# Tuning a nanobody against a sterol carrier protein

The target is a sterol carrier protein from Bacillaceae. Its site combines a largely hydrophobic helical surface with a neighboring strand and loop that carry charged residues.

Target sequence: MSIHEKLTRLVEAMNSNPTHLSSLNAFYGFEIKDQEENYSVKFEQNRVELLEELIENTDCTLRLKGKHLEELIDGTLNATSAFMMGKIKVDGDLTLALKLQNILKEYRQ

Starting nanobody: DVQLVESGGGLVQPGGSLRLSCAASESIAGIKNLAWYRQGPGEQRELVAVILKSGLTLYADSVKGRFTISRDNAKNMVYLLMSNLRPEDTAVYYCNRGEREPWGQGTQVTVSS

Structure prediction before any mutation:
Amino acid sequence: MSIHEKLTRLVEAMNSNPTHLSSLNAFYGFEIKDQEENYSVKFEQNRVELLEELIENTDCTLRLKGKHLEELIDGTLNATSAFMMGKIKVDGDLTLALKLQNILKEYRQ
Amino acid sequence: DVQLVESGGGLVQPGGSLRLSCAASESIAGIKNLAWYRQGPGEQRELVAVILKSGLTLYADSVKGRFTISRDNAKNMVYLLMSNLRPEDTAVYYCNRGEREPWGQGTQVTVSS
């Protein structure tokens, strides 16, 4: 399953049941270093929007290999450890990156 | 941008302690991420410790239990207390807000028997 498909299914799940979004209002970027792909995920007003590009005004951009993003979504990568080891680079608000990890736990499966 | 200046490095024997200081040019009370990085000889710069505005701290596995990051918003200072130092802790240590250019000059820590 491609990263795009995984992100699409994740965003659909969040929009179907926004209860666990914790009123998050933040714009995330994902720079996939080894696949020349970029994504943005916008959390706004208890809704989630996926864009197939890196928008200019992200609050938090994660720079990582595609494999690591898949593992993060699937729950097989500990995001905190990956960040401390440099597998995930964070540009912007690290609090939002940690918040994303907690939100992903609620929508994994 | 906030300027961050590192100090407090030096030569220390294994098992010794040092406290590094990072002086900010502006108030750090609103800064969300403050961190120490290090770069050993021939190595890439690596994240050592992070302190968030909330007070939450994170540590690399190699330094857990030996290093303590703290922030003093009143003095606009970030500190790294290093205890039980080992030769592999030898590096130039940098303070930053999350890998933002420009990096400071860093402060050299050398642990040598």
């Amino acid at each position: 399953m491609s990263i795009h498909e995984k992100l699409t299914r994740l965003v659909e799940a969040m929009n179907s049941n926004p209860t666990h979004l914790s009123s998050l209002n933040a714009f995330y970027g994902f720079e996939i270093k080894d696949q020349e792909e970029n994504y943005s995920v916008k959390f706004e007003q208890n809704r989630v929007e996926l864009l197939e590009e890196l928008i200019e005004n992200t609050d938090c951009t994660l720079r990582l290999k595609g494999k690591h993003l898949e593992e993060l979504i699937d729950g097989t990568l500990n995001a905190t450890s990956a960040f401390m080891m440099g597998k995930i680079k964070v540009d912007g608000d690290l609090t939002l990156a940690l918040k994303l990890q907690n939100i992903l736990k609620e929508y994994r499966q | 941008d906030v300027q961050l200046v590192e100090s407090g490095g030096g030569l220390v024997q294994p098992g010794g302690s040092l406290r590094l200081s990072c002086a900010a040019s502006e108030s750090i009370a609103g800064i969300k991420n403050l961190a120490w990085y290090r770069q050993g000889p021939g190595e890439q710069r690596e994240l050592v410790a992070v302190i968030l505005k909330s007070g939450l701290t994170l540590y690399a596995d190699s330094v857990k239990g030996r290093f303590t990051i703290s922030r003093d918003n009143a003095k606009n200072m970030v500190y790294l207390l290093m205890s039980n130092l080992r030769p592999e802790d030898t590096a130039v240590y940098y303070c930053n807000r999350g890998e933002r250019e420009p990096w400071g000059q860093g402060t050299q820590v050398t642990v040598s028997s």

On the target, T80, F83, M84, L94, T95 and L98 lie in helices, K89, V90 and D91 in the strand, and G92 and D93 in the loop. Nanobody numbering is sequential rather than by an antibody scheme.

All structures and binding effects here come from computation, not measurement. Each trial mutates the template, meaning the best design so far.

## 1. L58Y

Problem: Binder L58, in CDR2, packs against target T80 and M84. What happens with tyrosine here?

Solution: Predicted affinity decreases, and the model finds no reliable pose. The larger ring may fit poorly against the helix.

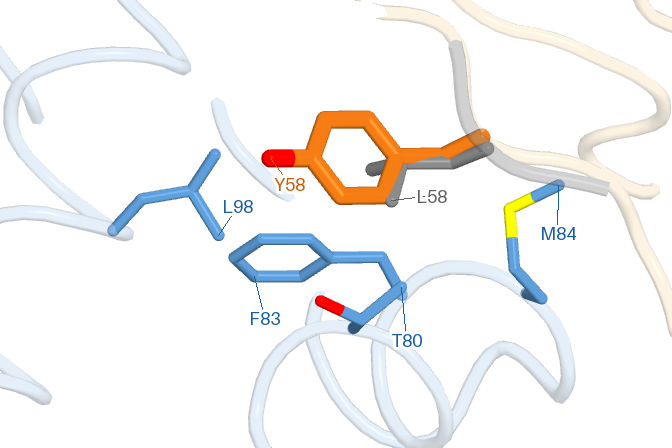
L58Y near target T80, F83 and M84, with the old side chain gray, the new one orange and target residues blue. Each close-up shows one of several predicted models, with close polar atoms joined by dashes; the discussion ignores those that don't recur across predictions.

## 2. Y59L

Problem: Binder Y59, also in CDR2, only grazes target M84. Does leucine make a difference?

Solution: The predicted effect is neutral, so the template stays. L59 grazes M84 too, while binder L58 gains contact with target F83. Position 59 seems peripheral.

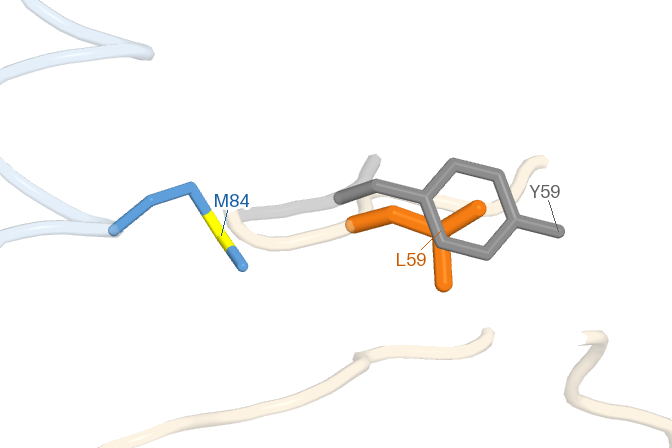
Y59L beside target M84.

## 3. K32Y

Problem: In CDR1, binder K32 packs against target D93 and forms a salt bridge with it. How does tyrosine compare?

Solution: Predicted affinity is essentially unchanged, and K32 stays. Y32 keeps the packing without the salt bridge, suggesting that the charge is dispensable.

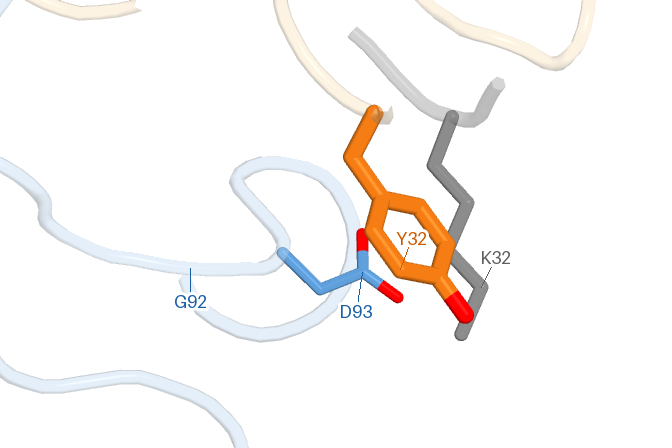
K32Y beside target G92 and D93.

## 4. N33R and E99Q

Problem: Binder N33 (CDR1) touches target L94 and hydrogen-bonds to the backbone of G92 and L94. Binder E99 (CDR3) forms a salt bridge with target K89. What do arginine and glutamine do?

Solution: The calculation strongly disfavors the pair, leaving the pose uncertain. Arginine brings charge near hydrophobic residues and glutamine cannot form the salt bridge; either could be responsible.

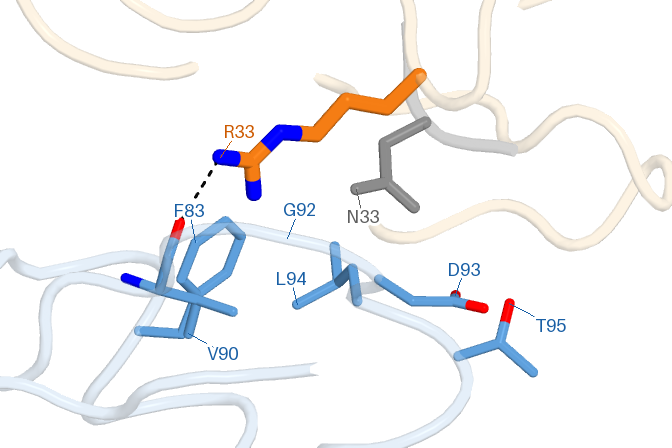
N33R near target F83, V90, G92 and L94.

## 5. L58D and Y59S

Problem: Binder L58 rests on target T80 and M84, with Y59 at the edge of M84. How do small polar replacements fare?

Solution: Predicted affinity decreases sharply, with no dependable pose. Aspartate against methionine is a plausible cost, though the serine may also matter.

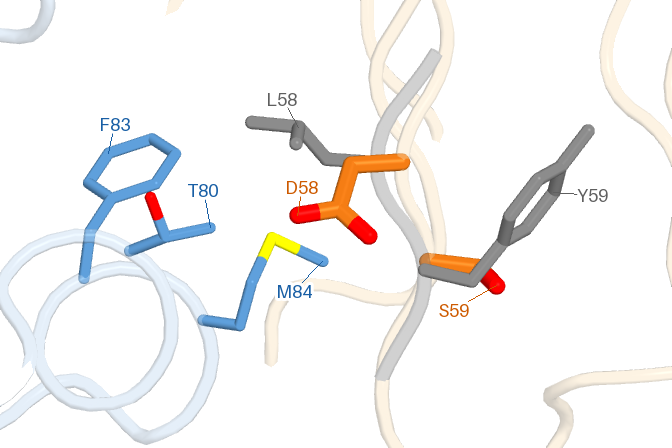
L58D and Y59S overlaid on the earlier pose, near target T80, F83 and M84.

## 6. N33Y and Y59F

Problem: Binder N33 bonds to the backbone of target G92 and L94, while Y59 brushes M84. What follows from tyrosine at 33 and phenylalanine at 59?

Solution: The pair outperforms in silico, and both mutations enter the template. Y33 packs against target F83 and L94 and hydrogen-bonds to the V90 backbone, while binder E99 adds packing against K89. F59 still only brushes M84. The contacts point to Y33, whose ring suits hydrophobic neighbors while its hydroxyl can bond, but the mutations are not tested separately.

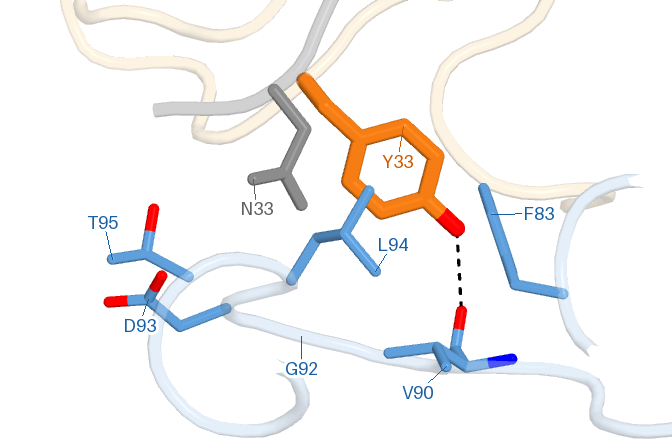
N33Y among target F83, V90, G92 and L94.

## 7. L58V and F59M

Problem: Binder L58 covers target T80 and M84, and F59 skims M84. What about valine and methionine, both still hydrophobic?

Solution: The predicted effect is strongly negative, and no clear pose emerges. Valine may be too short to reach the helix, though F59M could contribute.

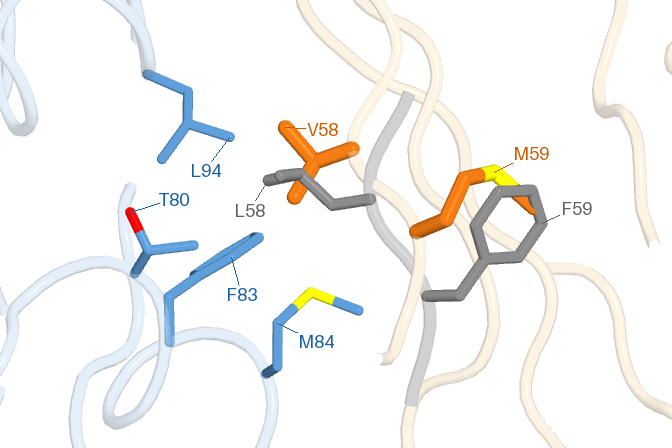
L58V and F59M near target T80, F83 and M84.

## 8. Y33M

Problem: Binder Y33 contacts target F83, L94 and the V90 backbone. How does methionine behave in its place?

Solution: It underperforms badly in silico, without a trustworthy pose. This single mutation shows that the template depends on Y33. Hydrophobicity alone seems insufficient, since methionine lacks both the ring and the hydroxyl.

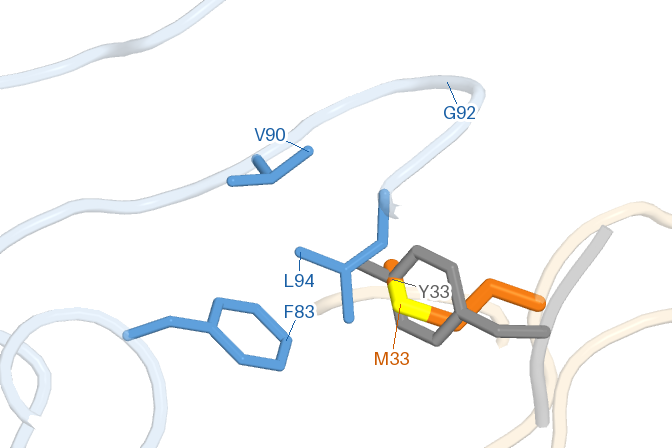
Y33M near target F83, V90 and L94.

## 9. G98I

Problem: Binder G98, in CDR3, makes only slight contact with target V90. What does adding an isoleucine side chain do?

Solution: The calculation disfavors it. I98 merely grazes target F83. Binder Y33 loses its F83 packing but gains bonds to the G92 and L94 backbone, L58 picks up F83, and K32 loses D93. The added bulk appears to shift the interface.

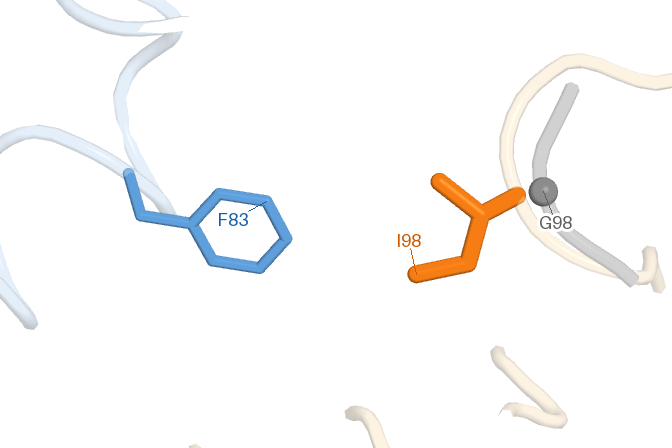
G98I near target F83, with the old binder overlaid on the new pose.

## 10. L52S and F59L

Problem: In CDR2, binder L52 lightly touches target L94 and T95, as F59 does M84. How do serine and leucine fare?

Solution: Predicted affinity falls steeply, and the pose is unresolved. Leucine at 59 was tolerated in an earlier template, so suspicion falls on the lost hydrophobic side chain at 52. Such light contacts hardly explain the size of the drop.

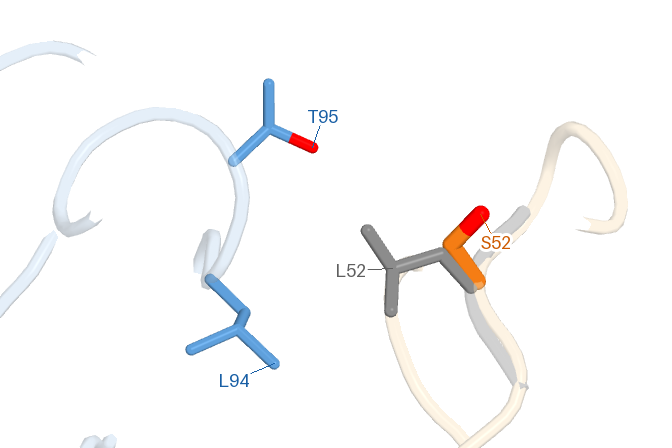
L52S overlaid on the earlier pose, near target L94 and T95.

## 11. Y33Q and F59W

Problem: Binder Y33 meets target F83, L94 and V90, while F59 borders M84. What if they become glutamine and tryptophan?

Solution: The pair is heavily disfavored by the calculation and has no reliable pose. Glutamine can hydrogen-bond but, like methionine, offers no ring. Tryptophan's share is unknown.

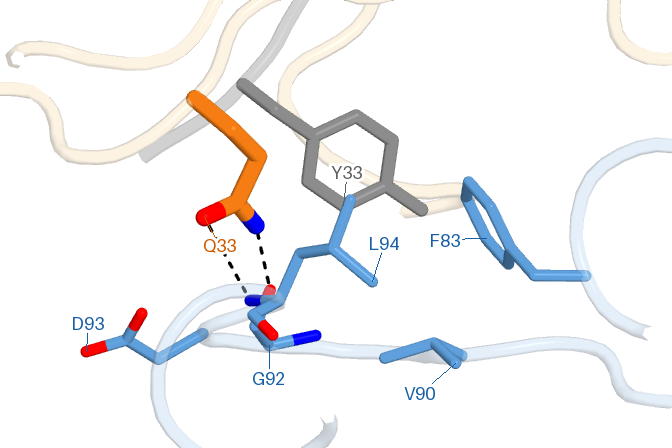
Y33Q near target F83, V90 and L94.

## 12. F59Y and E99N

Problem: Binder F59 brushes target M84, and E99 both packs and pairs with K89. What comes of restoring tyrosine at 59 alongside asparagine at 99?

Solution: The predicted effect is sharply negative, with no settled pose. Shorter and neutral, asparagine cannot keep the salt bridge, a likely but unisolated cause.

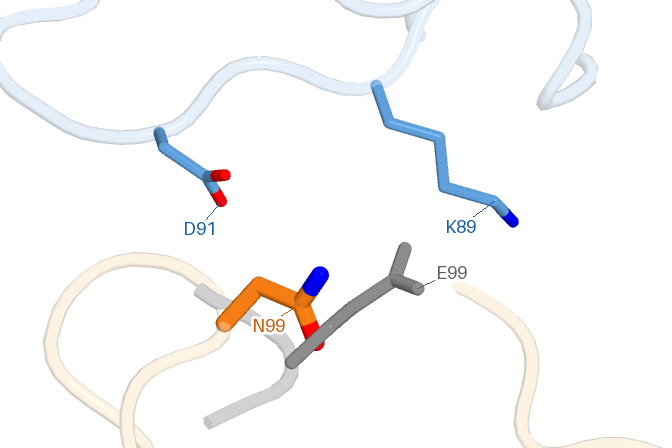
E99N near target K89 and D91.

## 13. F59Y and R100T

Problem: Binder F59 skims target M84, and R100 in CDR3 forms a salt bridge with D91. How do tyrosine and threonine compare?

Solution: The variant underperforms by a wide margin in silico. T100 makes no lasting target contact, and binder K32 loses its salt bridge to D93. Y59 still skims M84, while L58 gains F83. Losing the D91 pairing probably matters, though F59Y cannot be excluded.

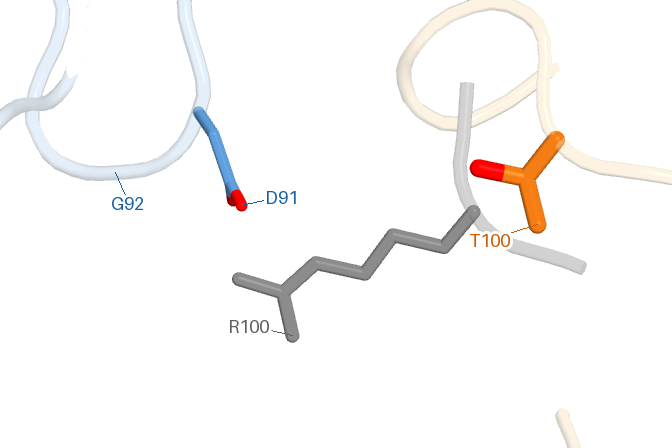
R100T near target D91 and G92.

## 14. K32H

Problem: Binder K32 lies against target D93 in a salt bridge. What does histidine do here?

Solution: Predicted affinity increases, and H32 joins the template. It gives up the salt bridge but packs against both G92 and D93. Tyrosine, in an earlier template, packed only against D93, so the smaller ring may fit this loop more closely.

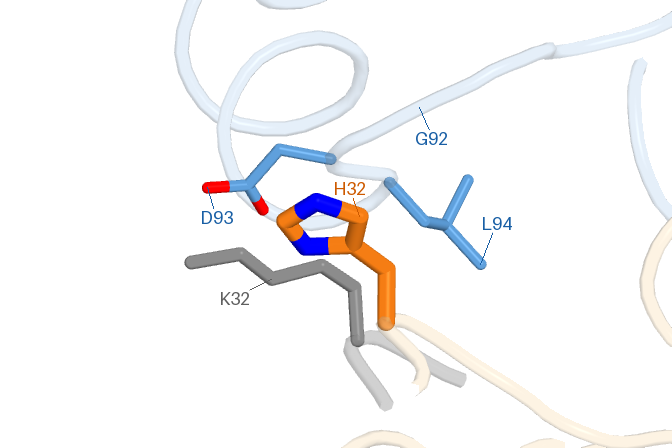
K32H beside target G92, D93 and L94.

## 15. V50R and L52W

Problem: In CDR2, binder V50 packs against target F83 and M84, and L52 now against L94 and T95. What happens with arginine and tryptophan?

Solution: The calculation strongly disfavors them and cannot place the binder reliably. Charge on the hydrophobic patch, excess bulk, or both may be the cause.

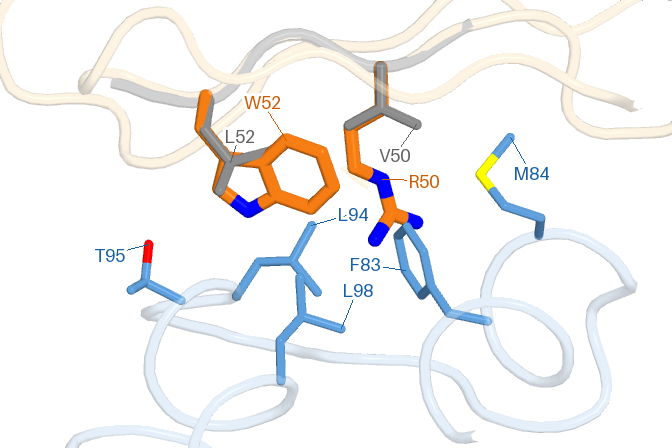
V50R and L52W overlaid on the earlier pose, near target F83, M84, L94 and T95.

## 16. Y33R and E99F

Problem: Binder Y33 contacts target F83, L94 and V90, and E99 pairs with K89. How do arginine at 33 and phenylalanine at 99 fare?

Solution: Predicted affinity drops greatly, and the pose is in doubt. The tyrosine ring and the acidic partner for K89 disappear together, so either loss could account for it.

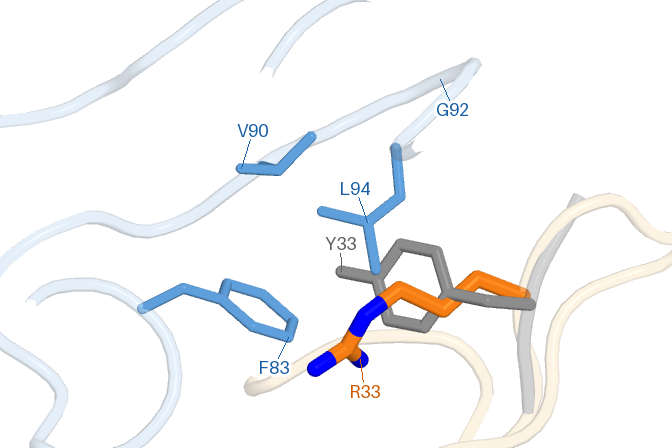
Y33R overlaid on the earlier pose, near target F83, V90 and L94.

## 17. V50L and L52Y

Problem: Binder V50 sits on target F83 and M84, and L52 on L94 and T95. What about the larger, uncharged leucine and tyrosine?

Solution: The predicted effect is strongly negative, with no convincing pose. No charge is added, so crowding is a reasonable guess, at either position.

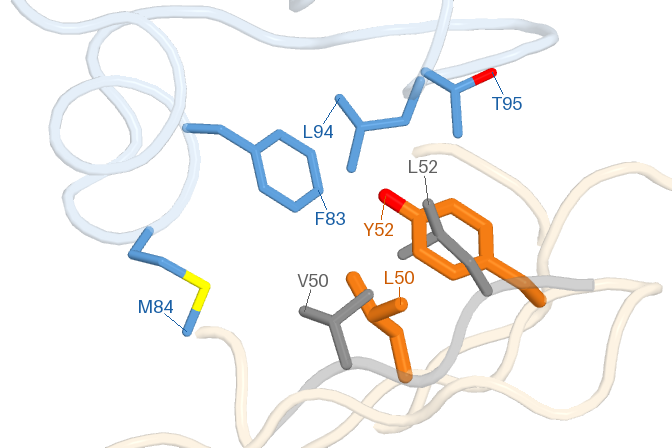
V50L and L52Y near target F83, M84, L94 and T95.

## The best design

The best design carries K32H, N33Y and Y59F. It far outperforms the start in silico, although confidence in its predicted interface is only moderate.

Final sequence: DVQLVESGGGLVQPGGSLRLSCAASESIAGIHYLAWYRQGPGEQRELVAVILKSGLTLFADSVKGRFTISRDNAKNMVYLLMSNLRPEDTAVYYCNRGEREPWGQGTQVTVSS

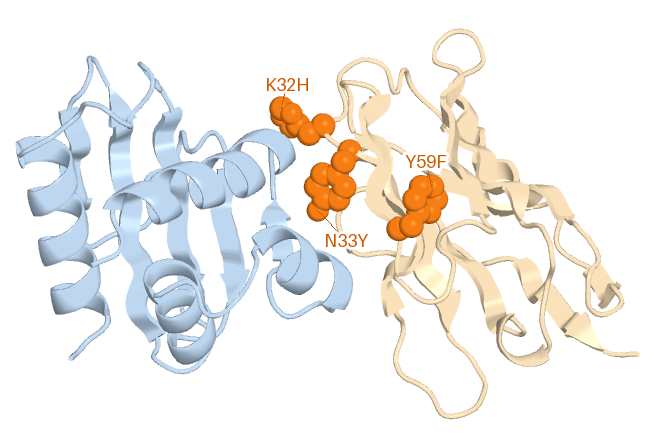
The final complex, with the target pale blue, the binder pale orange and the changed side chains as orange spheres.

## What this target wants

The predictions favor moderately sized hydrophobic side chains against the target's helices: binder framework L47 (never varied) and V50 on F83 and M84, L58 on T80 and M84, and L52 on L94 and T95. At binder position 33 they favor tyrosine, which packs against F83 and L94 while bonding to the V90 backbone.

Along the target's strand and loop, they favor a compact histidine at binder position 32 against G92 and D93, and complementary charges in CDR3: E99 for K89 and R100 for D91. The evidence for those charges, and for positions 50 and 52, comes only from paired mutations.

The calculations argue against replacing Y33, adding bulk at 98, removing the CDR3 salt bridges, or changing the size or polarity of the side chains at 50, 52 and 58.